Mutating a nanobody against HicA

The starting design is a 122-residue nanobody modeled against the HicA protein from Pseudomonadota.

Target sequence: MNGAQRKTLERVLSDPVNGNIVWARIESMLKSAGYRVIEGAGASVTFEFAGRRMTLHRPHPGKEALRYRVLAVREFIETAGIKP

Starting nanobody: QVQLQESGGGLVQPGGSLRLSCSASGSDFSVVLMGWYRQALGKQRELVANITSEGYTRYIDSVKGRFTISRDNAKNMVYLQMNSLKPEDTAVYFCNALVLLGGGRPGIYAYWGQGTQVTVSS

Here is the predicted structure of the unmutated complex.
Amino acid sequence: MNGAQRKTLERVLSDPVNGNIVWARIESMLKSAGYRVIEGAGASVTFEFAGRRMTLHRPHPGKEALRYRVLAVREFIETAGIKP
Amino acid sequence: QVQLQESGGGLVQPGGSLRLSCSASGSDFSVVLMGWYRQALGKQRELVANITSEGYTRYIDSVKGRFTISRDNAKNMVYLQMNSLKPEDTAVYFCNALVLLGGGRPGIYAYWGQGTQVTVSS
């Protein structure tokens, strides 16, 4: 994970929720953090880590994540990486 | 591996103060987020507060204005200053960290402390 990806991670975790983060940056950050990316039909994408999955639709036509995607990613990061 | 160790819990009267501390130790890791969850008897564990390495904070509404989270990045320490304590703050407080591991298994991992009891009672 590089410095820009780490900054993206911290912005996802911070309040107030920033819906203006470019989605591609969130996706790149998740890949660098070891999340598996599974392509679905159309704009559908699934992220997997530690046996848990989250499915979202990539933004279209815009590039920004919007608040609800940022919240979904945040909750997934905070819960999906728990070590047994 | 990363280990979290809490301290600073105890018994205090309503209106009193406590300061919780947590340290993260281990090799080849960096801390992204540290914070505190609490679990009261018979209830689910809930977030209290957390803080990113850049200093962005989150608090649940019931503790805003009374609790302050801070961190020392050089020491991988997080602190929770708890003022104006109420009986409803009674719980086991768990340190939590989101950690980037390096080496052979890179990724974001969540670690938990063993918990420290905070009791607010006359």

Residues are numbered sequentially along each chain, not by an antibody scheme. All three binding loops reach a largely helical site. In CDR1, Ser30 and the Val31 backbone hydrogen-bond to the target's Arg6, and Val32 rests on its Leu9. In CDR2, Thr52 and Ser53 hydrogen-bond to the target's Glu10, and Arg58 forms a salt bridge with its Glu78. In CDR3, Leu98, Ile108 and Tyr109 cover a hydrophobic surface that includes the target's Leu9, Leu13, Ile77 and Phe49.

All structures and binding effects here are computed estimates, untested by experiment. Each step mutates the parent sequence, meaning the best design so far, and is compared with it.

1. Asp28Thr and Ser30Asp alter CDR1, where Asp28 has no lasting contact and Ser30 hydrogen-bonds to the target's Arg6. Is this variant a poorer binder than the starting design? No, it is predicted to be a better one, and it becomes the parent sequence. Asp30 forms a salt bridge with Arg6, while Thr28 stays out of contact. The binder's Val32 also reaches Arg6, and its Gly107 gains a backbone hydrogen bond with the target's Ala33. The new charge pair is the likeliest reason, although neither mutation is tested alone.

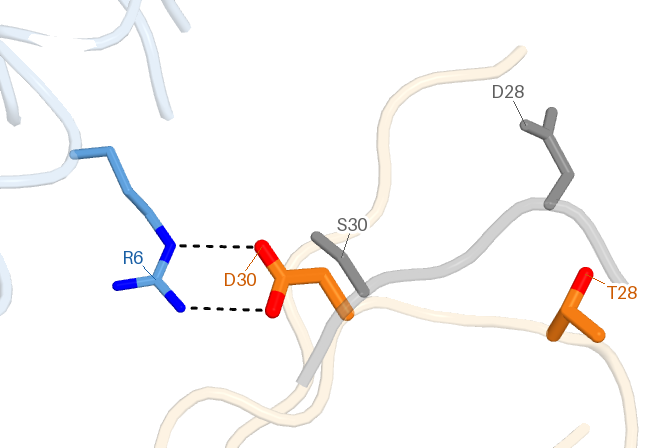
Ser30Asp and Asp28Thr are shown with the target's Arg6, with old side chains in gray, new ones in orange and target residues in blue. Dashes in these pictures mark polar contacts in a single prediction; the text goes by what most predictions agree on, which may be fewer bonds.

2. Ile108Leu and Tyr111Ser alter CDR3. Ile108 lies against the target's Leu9, Ala33 and Ile77, while Tyr111 has no steady partner in this parent. Would you keep the variant or drop it? Drop it; predicted binding suffers. Leu108 retains Leu9 and makes a backbone hydrogen bond with Ala33, but no longer packs against Ala33 or Ile77. Ser111 makes no steady contact, and the contacts that Val32 and Gly107 had gained disappear. Isoleucine's branching may fit this surface better, though an indirect effect from position 111 is possible.

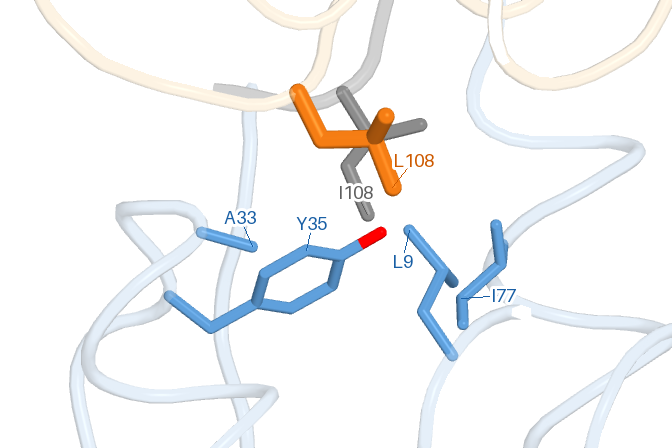
Ile108Leu is shown with the target's Leu9, Ala33, Tyr35 and Ile77.

3. Val32Ile enlarges a side chain touching the target's Arg6 and Leu9, and Tyr56Ser shrinks one resting on its Ser14. Do these mutations help or hurt? They are predicted to help, and both are carried forward. Ile32 keeps the same partners. Ser56 still touches Ser14 and adds a hydrogen bond to the backbone of the target's Asp15, while the binder's Thr52 now meets the target's Leu13. A short hydroxyl side chain may let CDR2 settle against this target loop, but the step cannot apportion the credit.

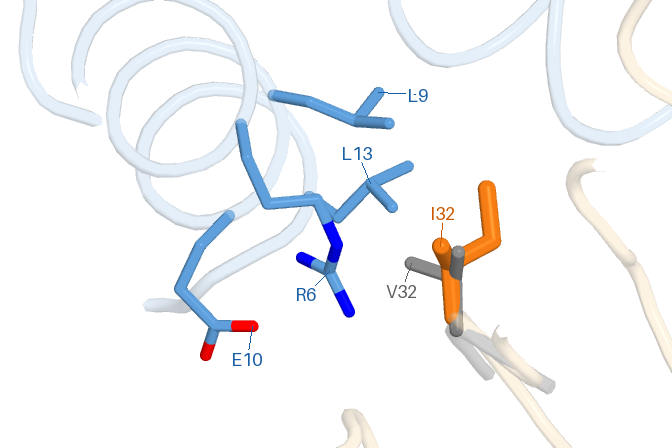
Val32Ile is shown with the target's Arg6, Leu9, Glu10 and Leu13.

4. Leu33His replaces a residue lying against the target's Glu78, and Ser56Asn replaces the serine bonded to its Asp15 backbone. Is this variant a poorer binder than the parent sequence? Yes, it is modeled as poorer and is set aside. His33 touches the target's Leu13 and hydrogen-bonds to Glu78. Asn56 bonds to the target's Glu10 and Ser14 in place of Asp15, and the binder's Leu98 gains contact with Leu13 as Thr52 loses it. The new hydrogen bonds may not repay the cost of taking polar groups out of water.

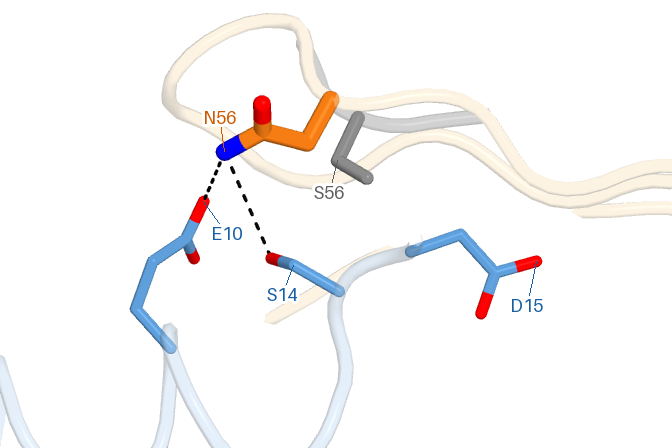
Ser56Asn is shown with the target's Glu10, Ser14 and Asp15.

5. Ile32Pro changes the CDR1 residue that sits against the target's Arg6 and Leu9. Would you keep it or drop it? Keep it; computed binding improves, and this variant is the new parent sequence. Pro32 touches the same residues, so the contacts do not explain the gain. Proline restricts the backbone and may hold the loop in a suitable shape while still offering a nonpolar surface.

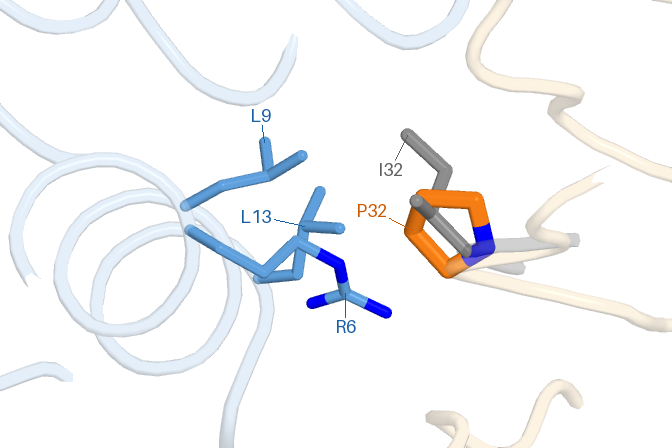
Ile32Pro is shown with the target's Arg6, Leu9 and Leu13.

6. Ser56Arg replaces the serine beside the target's Ser14 and Asp15, and Tyr109Gly removes the ring lying on its Phe49. Does the pair help or hurt? It hurts predicted binding badly and is discarded. Arg56 only grazes the target's Glu10, Ser14 and Asp15, forming no salt bridge, and Gly109 scarcely reaches Phe49. The binder's Ile108 gains contacts with the target's Ala33 backbone and Tyr35, but Pro32 loses the target's Arg6 and Thr52 loses Glu10. Giving up both the serine's hydrogen bond and the aromatic packing probably loosens the interface.

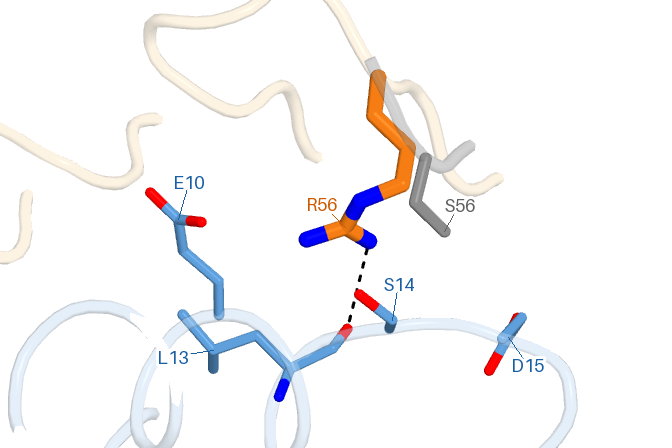
Ser56Arg is shown with the target's Glu10, Leu13, Ser14 and Asp15.

7. Arg58Tyr and Leu98Tyr both involve the target's Glu78. Arg58 forms a salt bridge with it while lying near the target's Asp15 and like-charged Arg74, and Leu98 nestles against Glu78 and Ile77. Is this variant a poorer binder than the parent sequence? Yes, it is predicted to be far poorer. Tyr58 rests on the target's Asp15 and Pro16, with no salt bridge. Tyr98 adds the target's Leu13 and a hydrogen bond to Glu78, but the binder's Leu33 loses Glu78, and Thr52 loses Leu13 and its bond to the target's Glu10. The missing charge, crowding by the ring at 98, or both could be responsible.

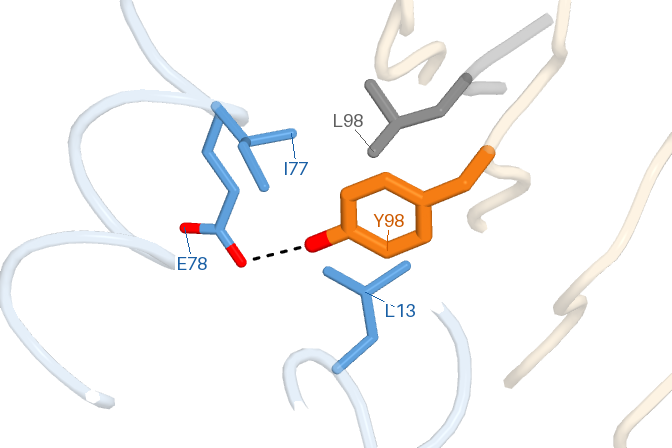
Leu98Tyr is shown with the target's Leu13, Ile77 and Glu78.

8. Glu54Tyr replaces an acidic CDR2 residue that touches the target's equally acidic Glu10. Would you keep it or drop it? Either way; predicted binding hardly shifts, so the parent sequence stays. Tyr54 leans on Glu10 as the glutamate did. Removing a like charge might seem attractive, but any repulsion here is probably weak or offset by something else.

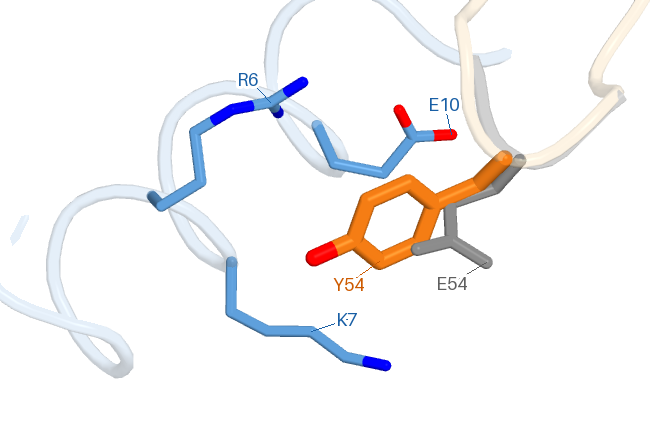
Glu54Tyr is shown with the target's Arg6, Lys7 and Glu10.

9. Ser56Tyr restores the original residue in place of the serine bonded to the target's Asp15 backbone. Ala110Asp comes with it, at a position that only brushes the target's Glu78, Gly81 and Ile82. Do they help or hurt? They hurt modeled binding greatly, and neither is kept. Tyr56 touches the target's Ser14 but lacks the hydrogen bond. Asp110 makes only glancing contact with the target's Glu78, Ala80 and Ile82. An unpaired negative charge near Glu78 may compound the loss at 56.

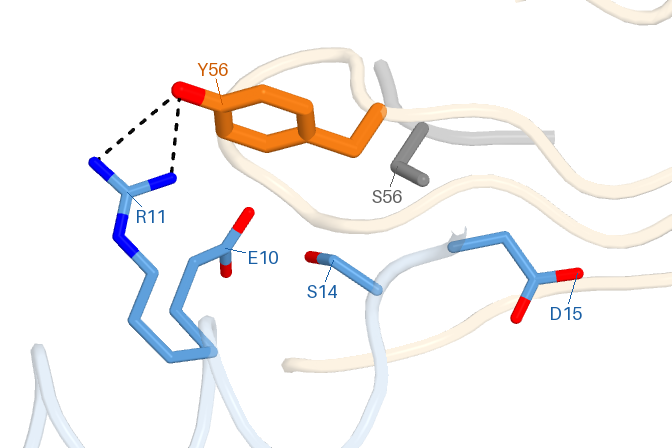
Ser56Tyr is shown with the target's Glu10, Arg11, Ser14 and Asp15.

10. Leu98Asp changes the CDR3 leucine that sits against the target's Ile77 and Glu78. Is this variant a poorer binder than the parent sequence? Yes, far poorer by prediction. No reliable bound arrangement emerges, so new contacts cannot be described. Aspartate would remove hydrophobic cover from Ile77 and put a negative charge beside Glu78, both likely to be costly.

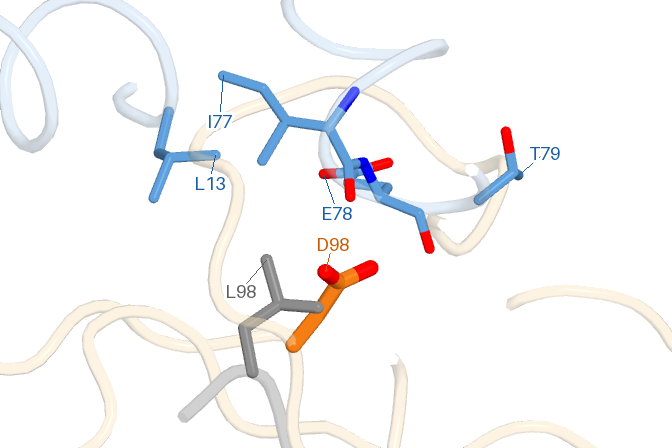
Leu98Asp is shown with the target's Leu13, Ile77, Glu78 and Thr79, with the variant laid onto the parent's pose.

11. Leu98Trp puts a large aromatic group in place of the same leucine, next to the target's Ile77 and Glu78. Would you keep it or drop it? Drop it; predicted binding suffers severely. Trp98 touches both residues and the target's Leu13, but the nanobody shifts. Despite new contacts elsewhere, the binder's Pro32 leaves the target's Leu9, Leu33 leaves Glu78, and Thr52 loses its bond to the target's Glu10. Being hydrophobic seems insufficient here, since the side chain must also fit.

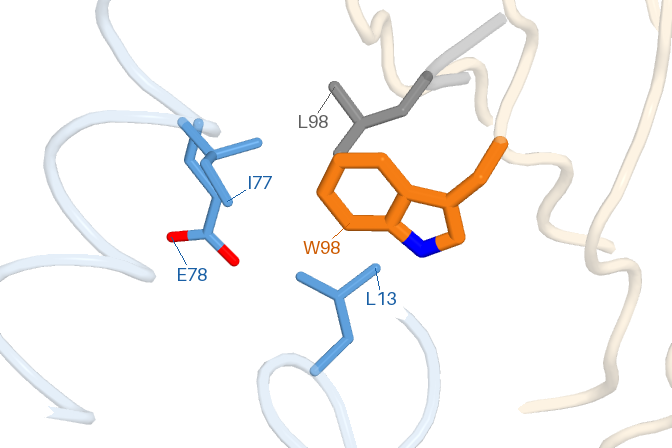
Leu98Trp is shown with the target's Leu13, Ile77 and Glu78.

12. Asp30Val and Arg58Trp replace the residues that form salt bridges with the target's Arg6 and Glu78, respectively. Do they help or hurt? They are predicted to hurt a great deal, and the parent sequence stands. The variant has no dependable modeled placement on the target. Neither new side chain can form a salt bridge, which plausibly explains the result, although their separate costs are unknown.

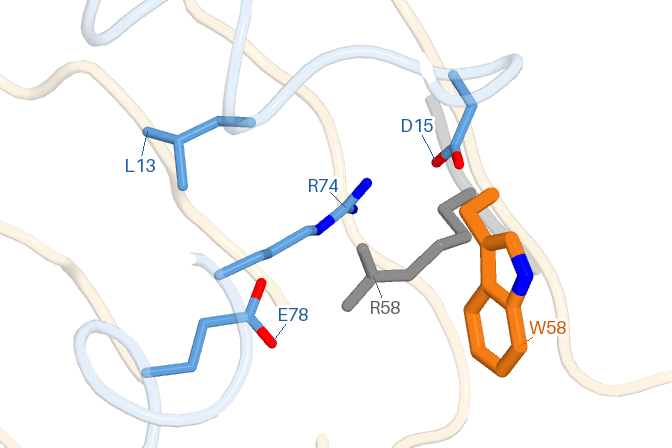
Arg58Trp is shown with the target's Leu13, Asp15, Arg74 and Glu78.

13. Leu33Asn changes a CDR1 residue that in this parent touches the target's Leu13 and Glu78. Is this variant a poorer binder than the parent sequence? Yes, it is expected to be poorer. Asn33 hydrogen-bonds to Glu78 but gives up the leucine's packing, while the binder's Leu98 picks up Leu13. As with histidine in step 4, a polar bond to Glu78 appears a poor trade for a well-fitted nonpolar side chain.

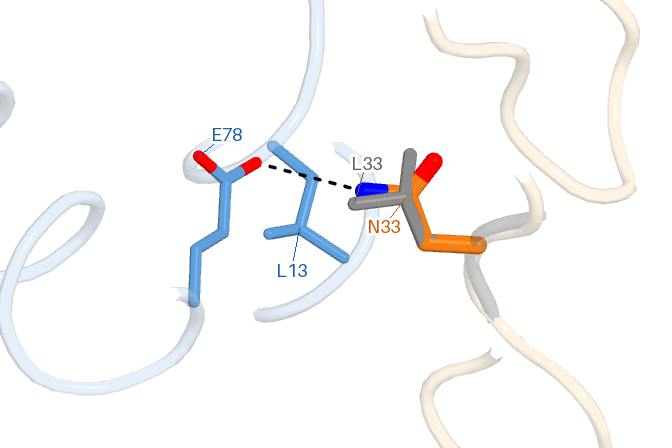
Leu33Asn is shown with the target's Leu13 and Glu78.

14. Ser56Tyr now comes alone, replacing the serine that touches the target's Ser14 and bonds to its Asp15 backbone. Would you keep it or drop it? Drop it; computed binding suffers. Tyr56 retains Ser14 but loses the hydrogen bond, a likely cause of the decline. This supports a contribution from serine in step 3, and the larger loss in step 9 suggests that Ala110Asp does additional harm.

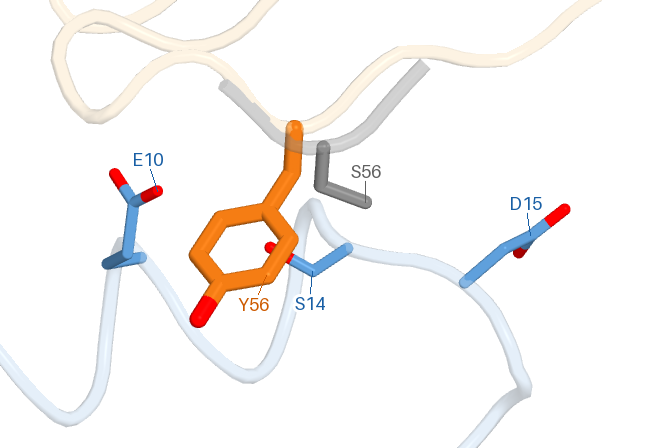
Ser56Tyr is shown with the target's Glu10, Ser14 and Asp15.

15. Leu98Gly removes the side chain against the target's Ile77 and Glu78, and Gly107Tyr adds one where the backbone hydrogen-bonds to its Ala33. Does the pair help or hurt? It hurts predicted binding heavily and is not kept. Gly98 has no lasting contact, and Tyr107 merely skims the target's Ala33 and Gly34. The nanobody moves, bringing its Tyr37, Leu47 and Asn50 to Glu78, while Pro32 loses the target's Arg6 and Leu9. A cavity at 98 or a disturbed loop at 107 could drive the shift.

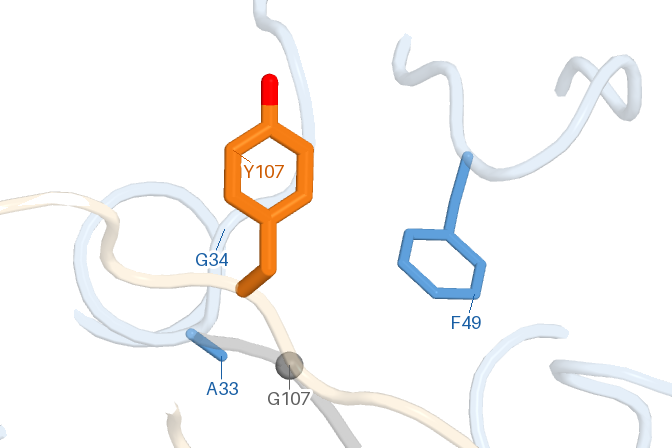
Gly107Tyr is shown with the target's Ala33, Gly34 and Phe49.

16. Tyr109Trp enlarges the ring resting on the target's Phe49. Is this variant a poorer binder than the parent sequence? No, it is modeled as about equivalent, and the parent is retained. Trp109 keeps Phe49 and extends to the target's Ala50, Gly81 and Ile82. There appears to be room for either ring, but wider contact brings no clear benefit.

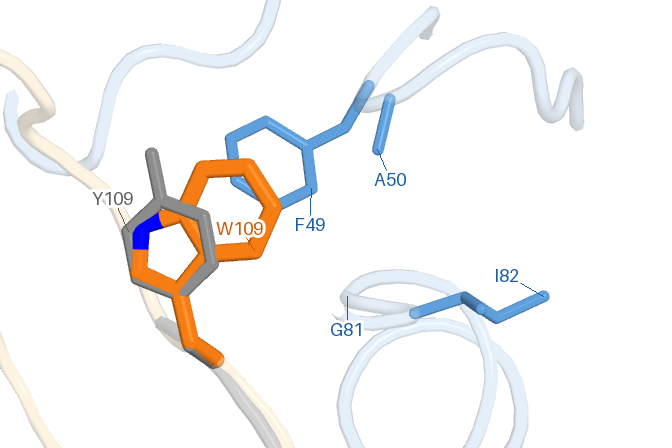
Tyr109Trp is shown with the target's Phe49, Ala50, Gly81 and Ile82.

17. Leu33Phe replaces the leucine against the target's Leu13 and Glu78, and Arg58Pro replaces the arginine that touches its Asp15 and pairs with Glu78. Would you keep the variant or drop it? Drop it; predicted binding falls sharply. Phe33 keeps Leu13 and Pro58 keeps Asp15, but neither engages Glu78. The binder's Ser53 gains a hydrogen bond to the target's Glu10 as Thr52 loses one, and Pro32 leaves the target's Arg6. The lost salt bridge is a likely contributor, though the larger ring or proline's backbone constraint may also matter.

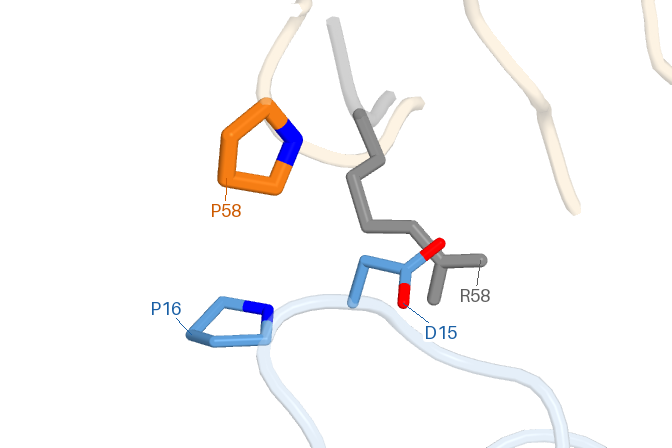
Arg58Pro is shown with the target's Asp15 and Pro16, with the parent laid onto the variant's pose.

The best design overall comes from step 5 and carries Asp28Thr, Ser30Asp, Val32Pro and Tyr56Ser. It is predicted to bind far better than the starting design, with a confidently modeled interface.

Final nanobody: QVQLQESGGGLVQPGGSLRLSCSASGSTFDVPLMGWYRQALGKQRELVANITSEGSTRYIDSVKGRFTISRDNAKNMVYLQMNSLKPEDTAVYFCNALVLLGGGRPGIYAYWGQGTQVTVSS

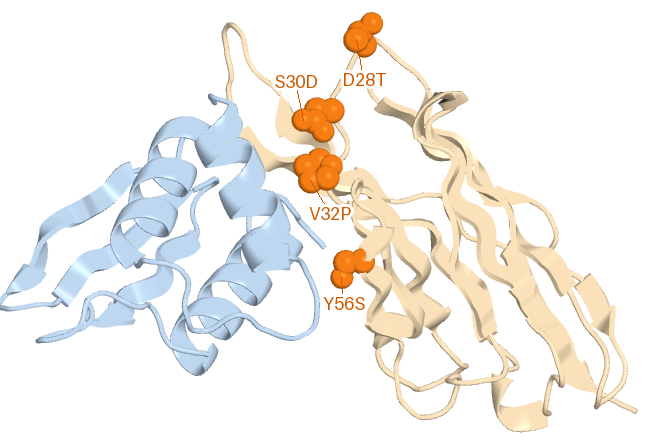
The final complex is shown with the target in pale blue, the binder in pale orange and the side chains that differ from the start as orange spheres.

The predictions favor a binder that covers the target's Leu9, Leu13 and Ile77 with modestly sized nonpolar side chains: proline at 32, leucine at 33 and 98, and isoleucine at 108. Around these, they favor aspartate at 30 for the target's Arg6 and arginine at 58 for its Glu78, although both are judged only through paired mutations. Serine at 56 suits the target's Asp15 backbone, and the best design retains Thr52 bonded to the target's Glu10 and Gly107 bonded to its Ala33. Either tyrosine or tryptophan at 109 can cover the target's Phe49, and position 54 accepts glutamate or tyrosine.

The predictions disfavor charge or extra bulk at 98, polar replacements at 33, larger residues at 56, loss of the salt bridges and probably an acid at 110. On this target, added contacts are not enough to improve predicted binding, especially when they displace ones that already fit.